Scientist: A leucine on a helix of our target, a bacterial minor capsid protein, sits ringed by the binder's hydrophobic side chains. The target is MYRYLDKLLEAEKKKIRSAFNRVSVMGFDELNVINTRKTTASMYDKFLEENEALYLKAAKDAYRKAVKAAKAEGYEGEEEEINGAFVVGLLAGYNLVTGYLYGKEADRKRLRLNEQIYTAREYGNRNMFQDSLRRAANLWWTQTTQYGISAVDEATVKGFTDMGVERVQWIAADDEKTCPTCGARDNKIYKIQDLPPKPHYGCRCYIVPVKTKE

The starting 92-residue minibinder is KTREEVREILREAAEVYARAVLEDLERLPDPEEAEGYGGFSFPGRDAVKYFVDTINALMRDEDVDLSEEEILELARQVFREALRKYFFFQFF

Predicted starting complex, target first:
Amino acid sequence: MYRYLDKLLEAEKKKIRSAFNRVSVMGFDELNVINTRKTTASMYDKFLEENEALYLKAAKDAYRKAVKAAKAEGYEGEEEEINGAFVVGLLAGYNLVTGYLYGKEADRKRLRLNEQIYTAREYGNRNMFQDSLRRAANLWWTQTTQYGISAVDEATVKGFTDMGVERVQWIAADDEKTCPTCGARDNKIYKIQDLPPKPHYGCRCYIVPVKTKE
Amino acid sequence: KTREEVREILREAAEVYARAVLEDLERLPDPEEAEGYGGFSFPGRDAVKYFVDTINALMRDEDVDLSEEEILELARQVFREALRKYFFFQFF
Repeated sequence: MYRYLDKLLEAEKKKIRSAFNRVSVMGFDELNVINTRKTTASMYDKFLEENEALYLKAAKDAYRKAVKAAKAEGYEGEEEEINGAFVVGLLAGYNLVTGYLYGKEADRKRLRLNEQIYTAREYGNRNMFQDSLRRAANLWWTQTTQYGISAVDEATVKGFTDMGVERVQWIAADDEKTCPTCGARDNKIYKIQDLPPKPHYGCRCYIVPVKTKE
Repeated sequence: KTREEVREILREAAEVYARAVLEDLERLPDPEEAEGYGGFSFPGRDAVKYFVDTINALMRDEDVDLSEEEILELARQVFREALRKYFFFQFF
């Protein structure tokens, strides 16, 4: 289910790490505080654009697979292809959920990390500069991974819904069976509108359509 | 429709979306349960669909003299404004 996403994520991970490493190692000696802010801001804008493209690709692939799986189980319905509006709506919701989880204190934590990068450059503290950028890269990677999984999942739900699937079976991958909540859900049947949220970061449990009645 | 009319339609949809998501999240007994939200179970699902449908309707409206990318950028902008209203969220 997540194989194509994992290929996209691996390629994006390399881009993120390379970009942050360039700023942390080569950029320190060449950037003043003002240009450090401009360079990191430009880098973040590029990552946002790349992330949207990644999520769109992953969502389209997941939608096609979901429609195919539903048809294999006897469903027919009206397909509505994934587009940019789908991704914009998803990212809006994910940013709200992220804000809720972390609240004002978590938002300040992210803002504080960003300001630590600028402060380390201002004081000429190379170790703090490099460490803060490494942490920022890890935070960005974590968000990209989770949003990627969620984009696949939401596109799958949309694909099943468009095809008229009413009930799905929860499948816990072998790695997910060690989570008590995921293990307890394995093979359970849910109405698609009653699917519970995944219980942890990076959960790769998936759903399959219940065969239509003849 | 003018650019400002499109922005107001999107702004209104974004406010409905933000309120619905926050209301659903406030009902959770454990904030850590929200960490897996998205995908299969999305807070404010009907409002998410409404926001996405609003964007798509504007992109298909022949009386709107904006490109799809312009409409998408407006949607991003109005949502960032709504997000700032409810949170001090700044991602870097």

Colleague: That is target Leu96. Every structure and binding outcome here is a computer prediction, not a measurement. Each step makes replacements in the incumbent, the best binder so far.

Scientist: Does p.Arg76Gly weaken the interaction?

Colleague: Yes, the predicted interaction weakens greatly. Binder Arg76, on the fourth helix, forms a salt bridge with target Glu52 and rests against Val88. Glycine only grazes Val88, probably sacrificing both charge pairing and packing, and may loosen the helix.

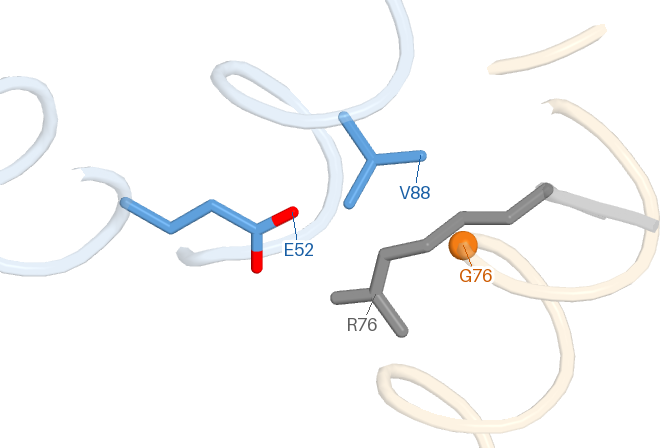
The p.Arg76Gly site with target Glu52 and Val88, showing the old side chain in gray, the new in orange and target residues in blue. Dashes in these pictures mark polar contacts in a single prediction; the text follows the consensus of the predictions, so the two can differ.

Scientist: Does the variant with p.Asn56Val and p.Phe91Met hold on more tightly?

Colleague: Seemingly not; its modelled grip loosens. Valine cannot keep binder Asn56's hydrogen bond to target Asn83, and methionine in the tail loses Phe91's packing against target Arg110 and Trp140. Either loss could be responsible.

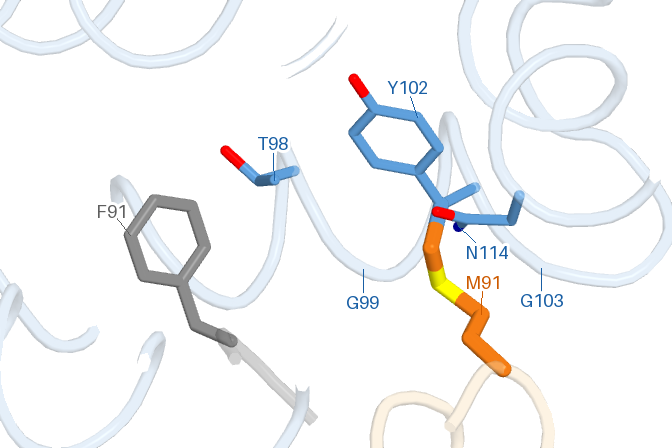
The p.Phe91Met site near target Thr98, Gly99 and Tyr102, with the old binder overlaid on the new pose.

Scientist: Should I prioritize p.Tyr17Trp with p.Leu83Phe and p.Phe91Leu?

Colleague: No, predicted binding falls. Binder Tyr17 hydrogen-bonds to the backbone of target Gly89 and Gly93; tryptophan still packs there but loses those bonds. Binder position 83 also loses target Asn95, position 91 loses Trp140, and the pose shifts, so blame is hard to assign.

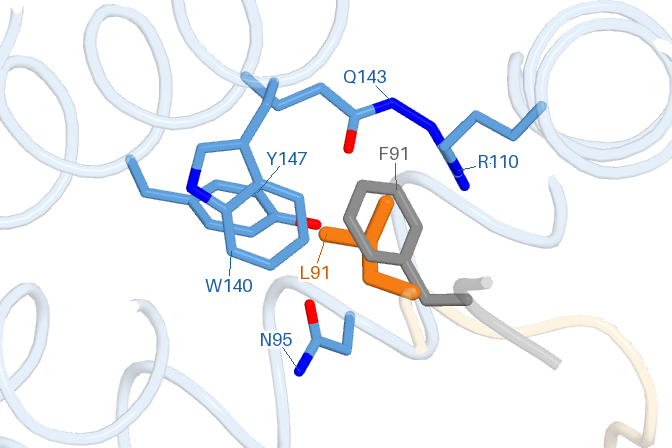
The p.Phe91Leu site with target Asn95, Arg110 and Trp140.

Scientist: Can you tell me whether p.Glu33Lys improves or worsens binding?

Colleague: Neither; the prediction looks neutral. Binder Glu33, on the second helix, has no lasting target contact, and lysine only brushes target Lys198.

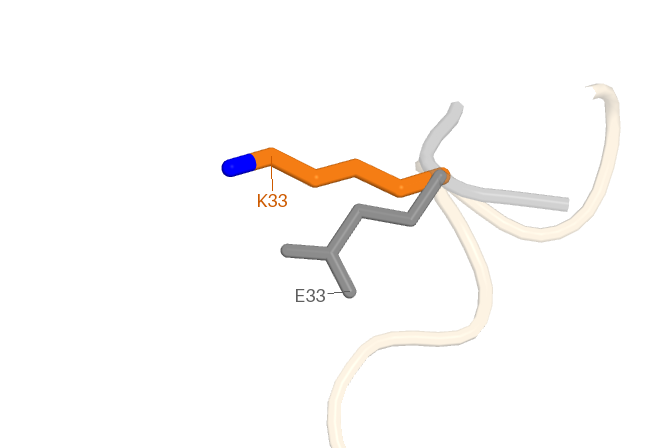
The p.Glu33Lys site, with no target residue close enough to draw.

Scientist: Does p.Leu25Gly weaken the interaction?

Colleague: Yes, it is predicted to. Binder Leu25, on the first helix, nestles against target Val97 and Tyr100, and its backbone hydrogen-bonds to Tyr100. Glycine loses all this and the pose shifts, suggesting that leucine's bulk helps seat the helix.

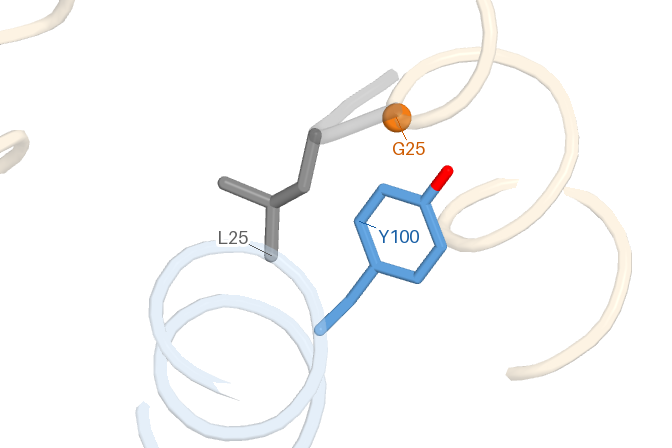
The p.Leu25Gly site and target Tyr100, with the old binder overlaid on the new pose.

Scientist: Does the variant with p.Phe40Leu and p.Phe42Met hold on more tightly?

Colleague: Seemingly yes, in the model, and it becomes the incumbent. In the binder's loop, Leu40 keeps target Asp153, Trp170, Lys198 and Ile207 but gives up Leu195, Cys205 and Tyr206. Binder Met42 keeps target Gly93 but loses Tyr94. Slimmer side chains may fit more comfortably, though the contacts alone don't explain the gain.

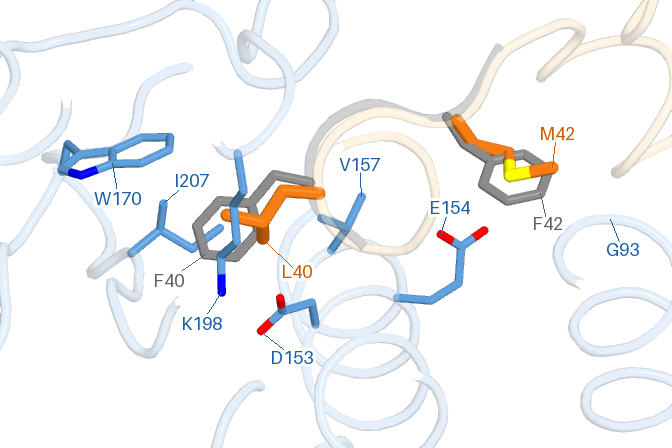
The p.Phe40Leu and p.Phe42Met sites with target Gly93, Asp153, Trp170 and Ile207.

Scientist: Should I prioritize p.Tyr37Phe?

Colleague: No, computed binding falls. Without its hydroxyl, this binder loop residue moves from target Pro197 to Val97 and Leu101. The pose shifts, and binder Glu26 loses a salt bridge to target Lys104, so the cost may be indirect.

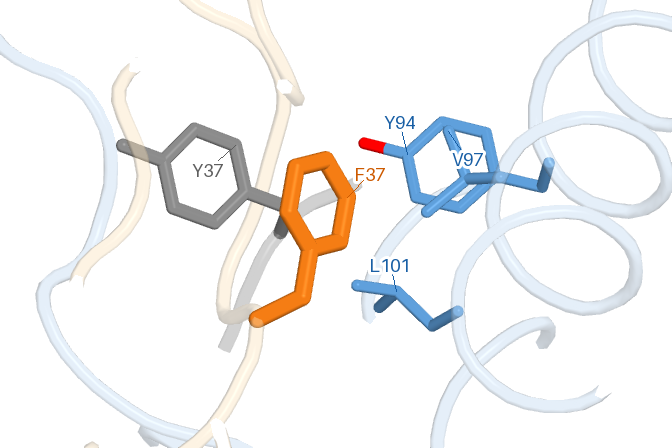
The p.Tyr37Phe site with target Tyr94, Val97 and Leu101, the old binder overlaid on the new pose.

Scientist: Does p.Asn56Ser with p.Phe92Gln improve or worsen binding?

Colleague: It greatly worsens predicted binding. The shorter serine loses the hydrogen bond to target Asn83, and glutamine abandons binder Phe92's packing on target Tyr44, Arg110 and Ala136. The pose shifts, pulling binder Ala18 and Val21 off target Leu96.

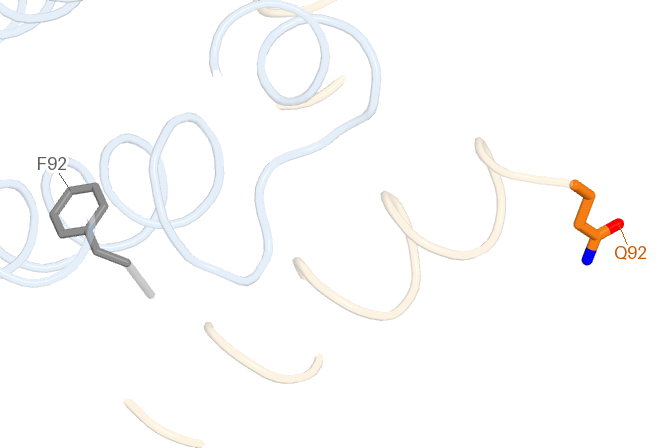
The p.Phe92Gln site, with the old binder overlaid on the new pose and no target residue close enough to draw.

Scientist: Does p.Glu32Arg weaken the interaction?

Colleague: No, the modelled interaction tightens, giving a new incumbent. Binder Glu32 sits near target Glu105, negative beside negative. Arginine only skims Glu105 and Leu101, so relief of repulsion is a likelier cause than new packing.

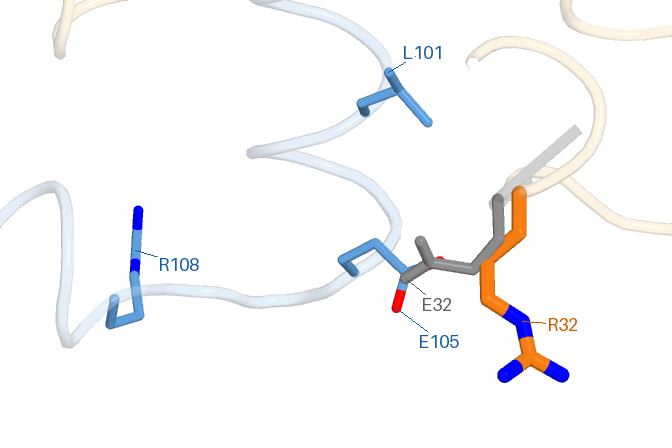
The p.Glu32Arg site with target Leu101, Glu105 and Arg108.

Scientist: Does the variant with p.Leu25Val and p.Arg76Leu hold on more tightly?

Colleague: Seemingly not; its predicted grip loosens drastically. No reliable pose emerges, so the new contacts are unknown. Leucine cannot form a salt bridge with target Glu52, and valine may be too short for target Val97 and Tyr100.

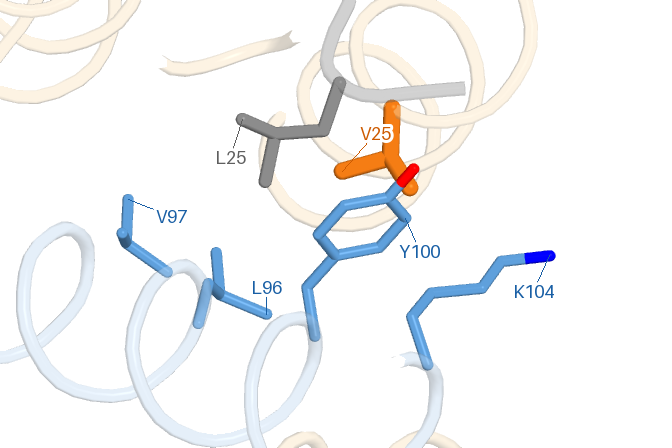
The p.Leu25Val site with target Leu96, Val97 and Tyr100, the variant overlaid on the earlier pose.

Scientist: Should I prioritize p.Gln90Arg?

Colleague: No particular reason; expected binding is about the same. Neither side chain at this position in the binder's tail settles against the target.

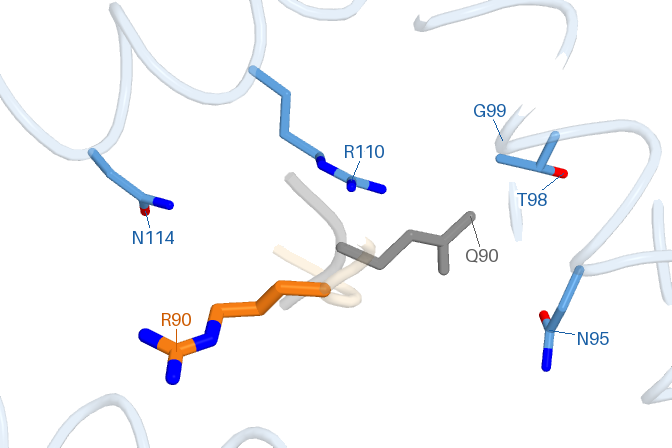
The p.Gln90Arg site with target Asn95, Thr98 and Arg110.

Scientist: Do p.Glu35Arg, p.Tyr37Phe and p.Val48Gln together improve or worsen binding?

Colleague: They improve predicted binding, and all enter the incumbent. Binder Gln48, on the third helix, hydrogen-bonds to target Glu154, where valine made no lasting contact. Binder Arg35 retains target Leu101 and Tyr201, while Phe37 now keeps target Pro197 and adds Val97. The new bond may help, but no replacement can claim sole credit.

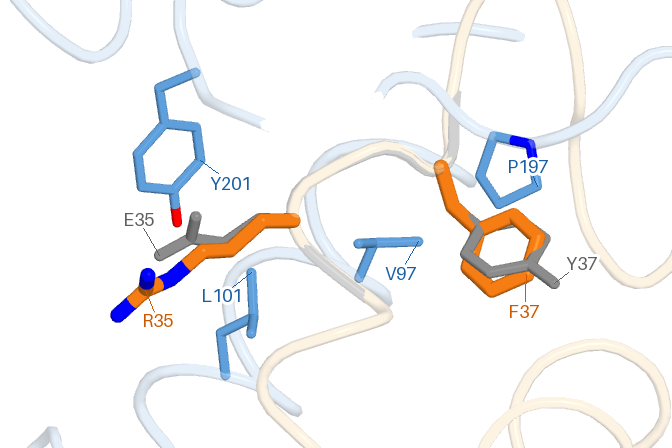
The p.Glu35Arg and p.Tyr37Phe sites with target Val97, Leu101, Pro197 and Tyr201.

Scientist: Do p.Val21Leu, p.Phe87Tyr and p.Phe92Ala weaken the interaction?

Colleague: Yes, the computed interaction weakens. Binder Leu21 adds target Gly93, but binder Tyr87 trades target Leu96 and Gly99 for Lys104. Alanine loses binder Phe92's contacts with target Arg110, Ala136 and Trp140. The pose shifts and binder Ala18 leaves target Leu96, perhaps reflecting crowding there.

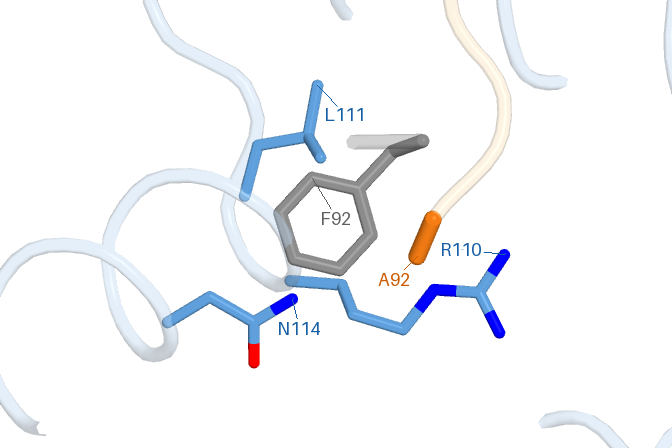
The p.Phe92Ala site with target Arg110, Leu111 and Asn114, the old binder overlaid on the new pose.

Scientist: Does the variant with p.Phe37Tyr, p.Gln48Leu and p.Gln90Arg hold on more tightly?

Colleague: Seemingly not; its modelled grip stays similar, so the incumbent stands. In a shifted pose, binder Tyr37 reaches target Trp170 and Ile207 and hydrogen-bonds to Cys205's backbone. Binder Leu48 swaps the bond to target Glu154 for packing on Gly89 and Leu90, while binder Arg90 stays unengaged. Gains and losses may cancel.

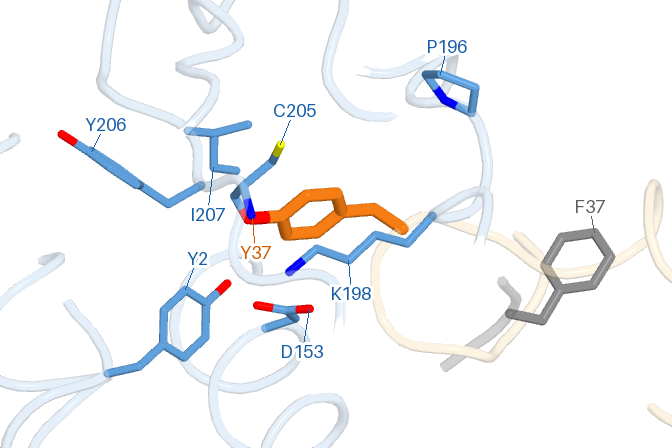
The p.Phe37Tyr site with target Asp153, Cys205 and Ile207, the old binder overlaid on the new pose.

Scientist: Should I prioritize p.Arg32Lys with p.Phe87Gln and p.Phe92Ser?

Colleague: No particular reason; predicted binding hardly changes. Binder Lys32 stays positive and still grazes target Leu101. Both replaced phenylalanines lose their contacts, but binder Phe88 moves onto target Gly99 and Tyr100, possibly compensating. Neither ring seems indispensable.

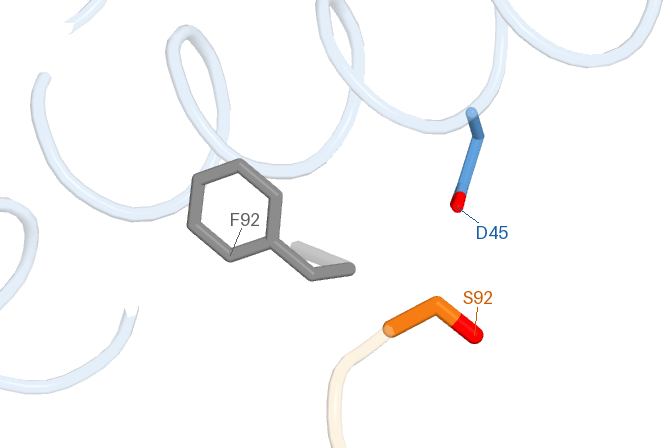
The p.Phe92Ser site and target Asp45, with the old binder overlaid on the new pose.

Scientist: Does p.Met42Glu with p.Gln48Val improve or worsen binding?

Colleague: It greatly worsens modelled binding. Glutamate loses methionine's contact with target Gly93, valine drops the bond to target Glu154, and the pose shifts. Earlier incumbents managed with valine, so I suspect the charge at a nonpolar contact, though it isn't tested alone.

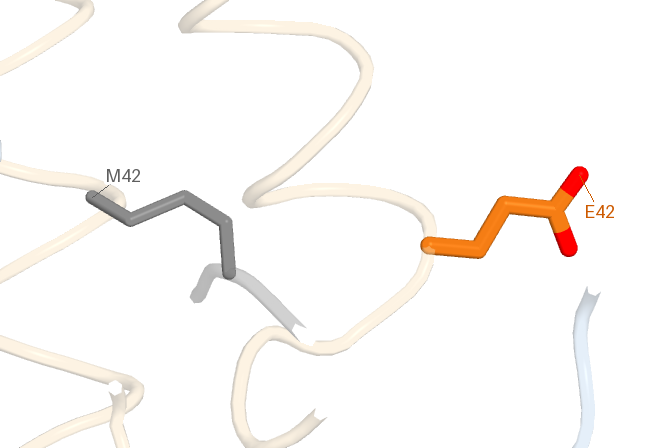
The p.Met42Glu site, with the old binder overlaid on the new pose and no target residue close enough to draw.

Scientist: Do p.Leu25Asn, p.Leu40Val and p.Arg45Ala weaken the interaction?

Colleague: Yes, the predicted interaction weakens greatly. Polar asparagine only brushes target Tyr100, valine leaves the target's Trp170 and Ile207 patch for Gln193, and alanine loses binder Arg45's salt bridge to target Glu154. The pose shifts, and any of these losses could contribute.

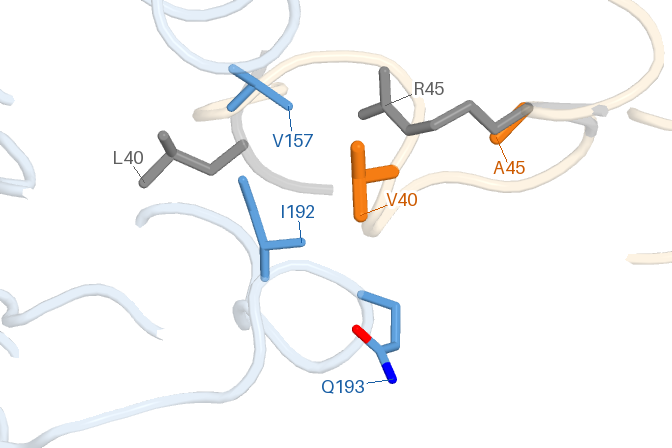
The p.Leu40Val and p.Arg45Ala sites with target Val157, Ile192 and Gln193, the old binder overlaid on the new pose.

Scientist: Which design comes out best?

Colleague: The one carrying p.Glu32Arg, p.Glu35Arg, p.Tyr37Phe, p.Phe40Leu, p.Phe42Met and p.Val48Gln. It is predicted to bind far better than the start, with a confidently modelled interface. Its sequence is KTREEVREILREAAEVYARAVLEDLERLPDPREARGFGGLSMPGRDAQKYFVDTINALMRDEDVDLSEEEILELARQVFREALRKYFFFQFF

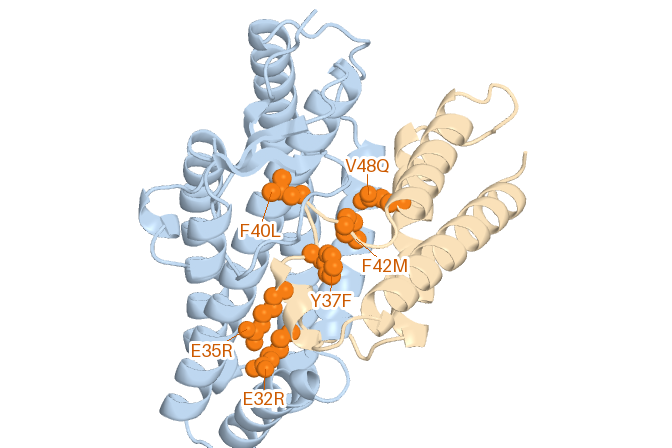
The whole final complex, with the target pale blue, the binder pale orange and side chains that differ from the start as orange spheres.

Scientist: What does this target want from a binder?

Colleague: The predictions favor hydrophobic cover over target Leu96, Val97 and Tyr100, supplied by binder Ala18, Val21, Leu25, Phe79 and Leu83. Single replacements most clearly support binder Leu25 there, Arg76 opposite target Glu52, and a positive rather than negative residue at binder position 32, near target Glu105.

Combined replacements more tentatively support binder Leu40 against target Trp170, Met42 against target Gly93, and hydrogen bonds from binder Tyr17 to the target backbone and Asn56 to target Asn83. Binder Arg45 and Gln48 pair with target Glu154, though Gln48 appears replaceable. The preferred ring at binder position 37 depends on context, while positions 33 and 90 look tolerant.

In the binder, the predictions argue against shrinking Leu25, removing Arg76's charge and, less certainly, putting an acid at position 42.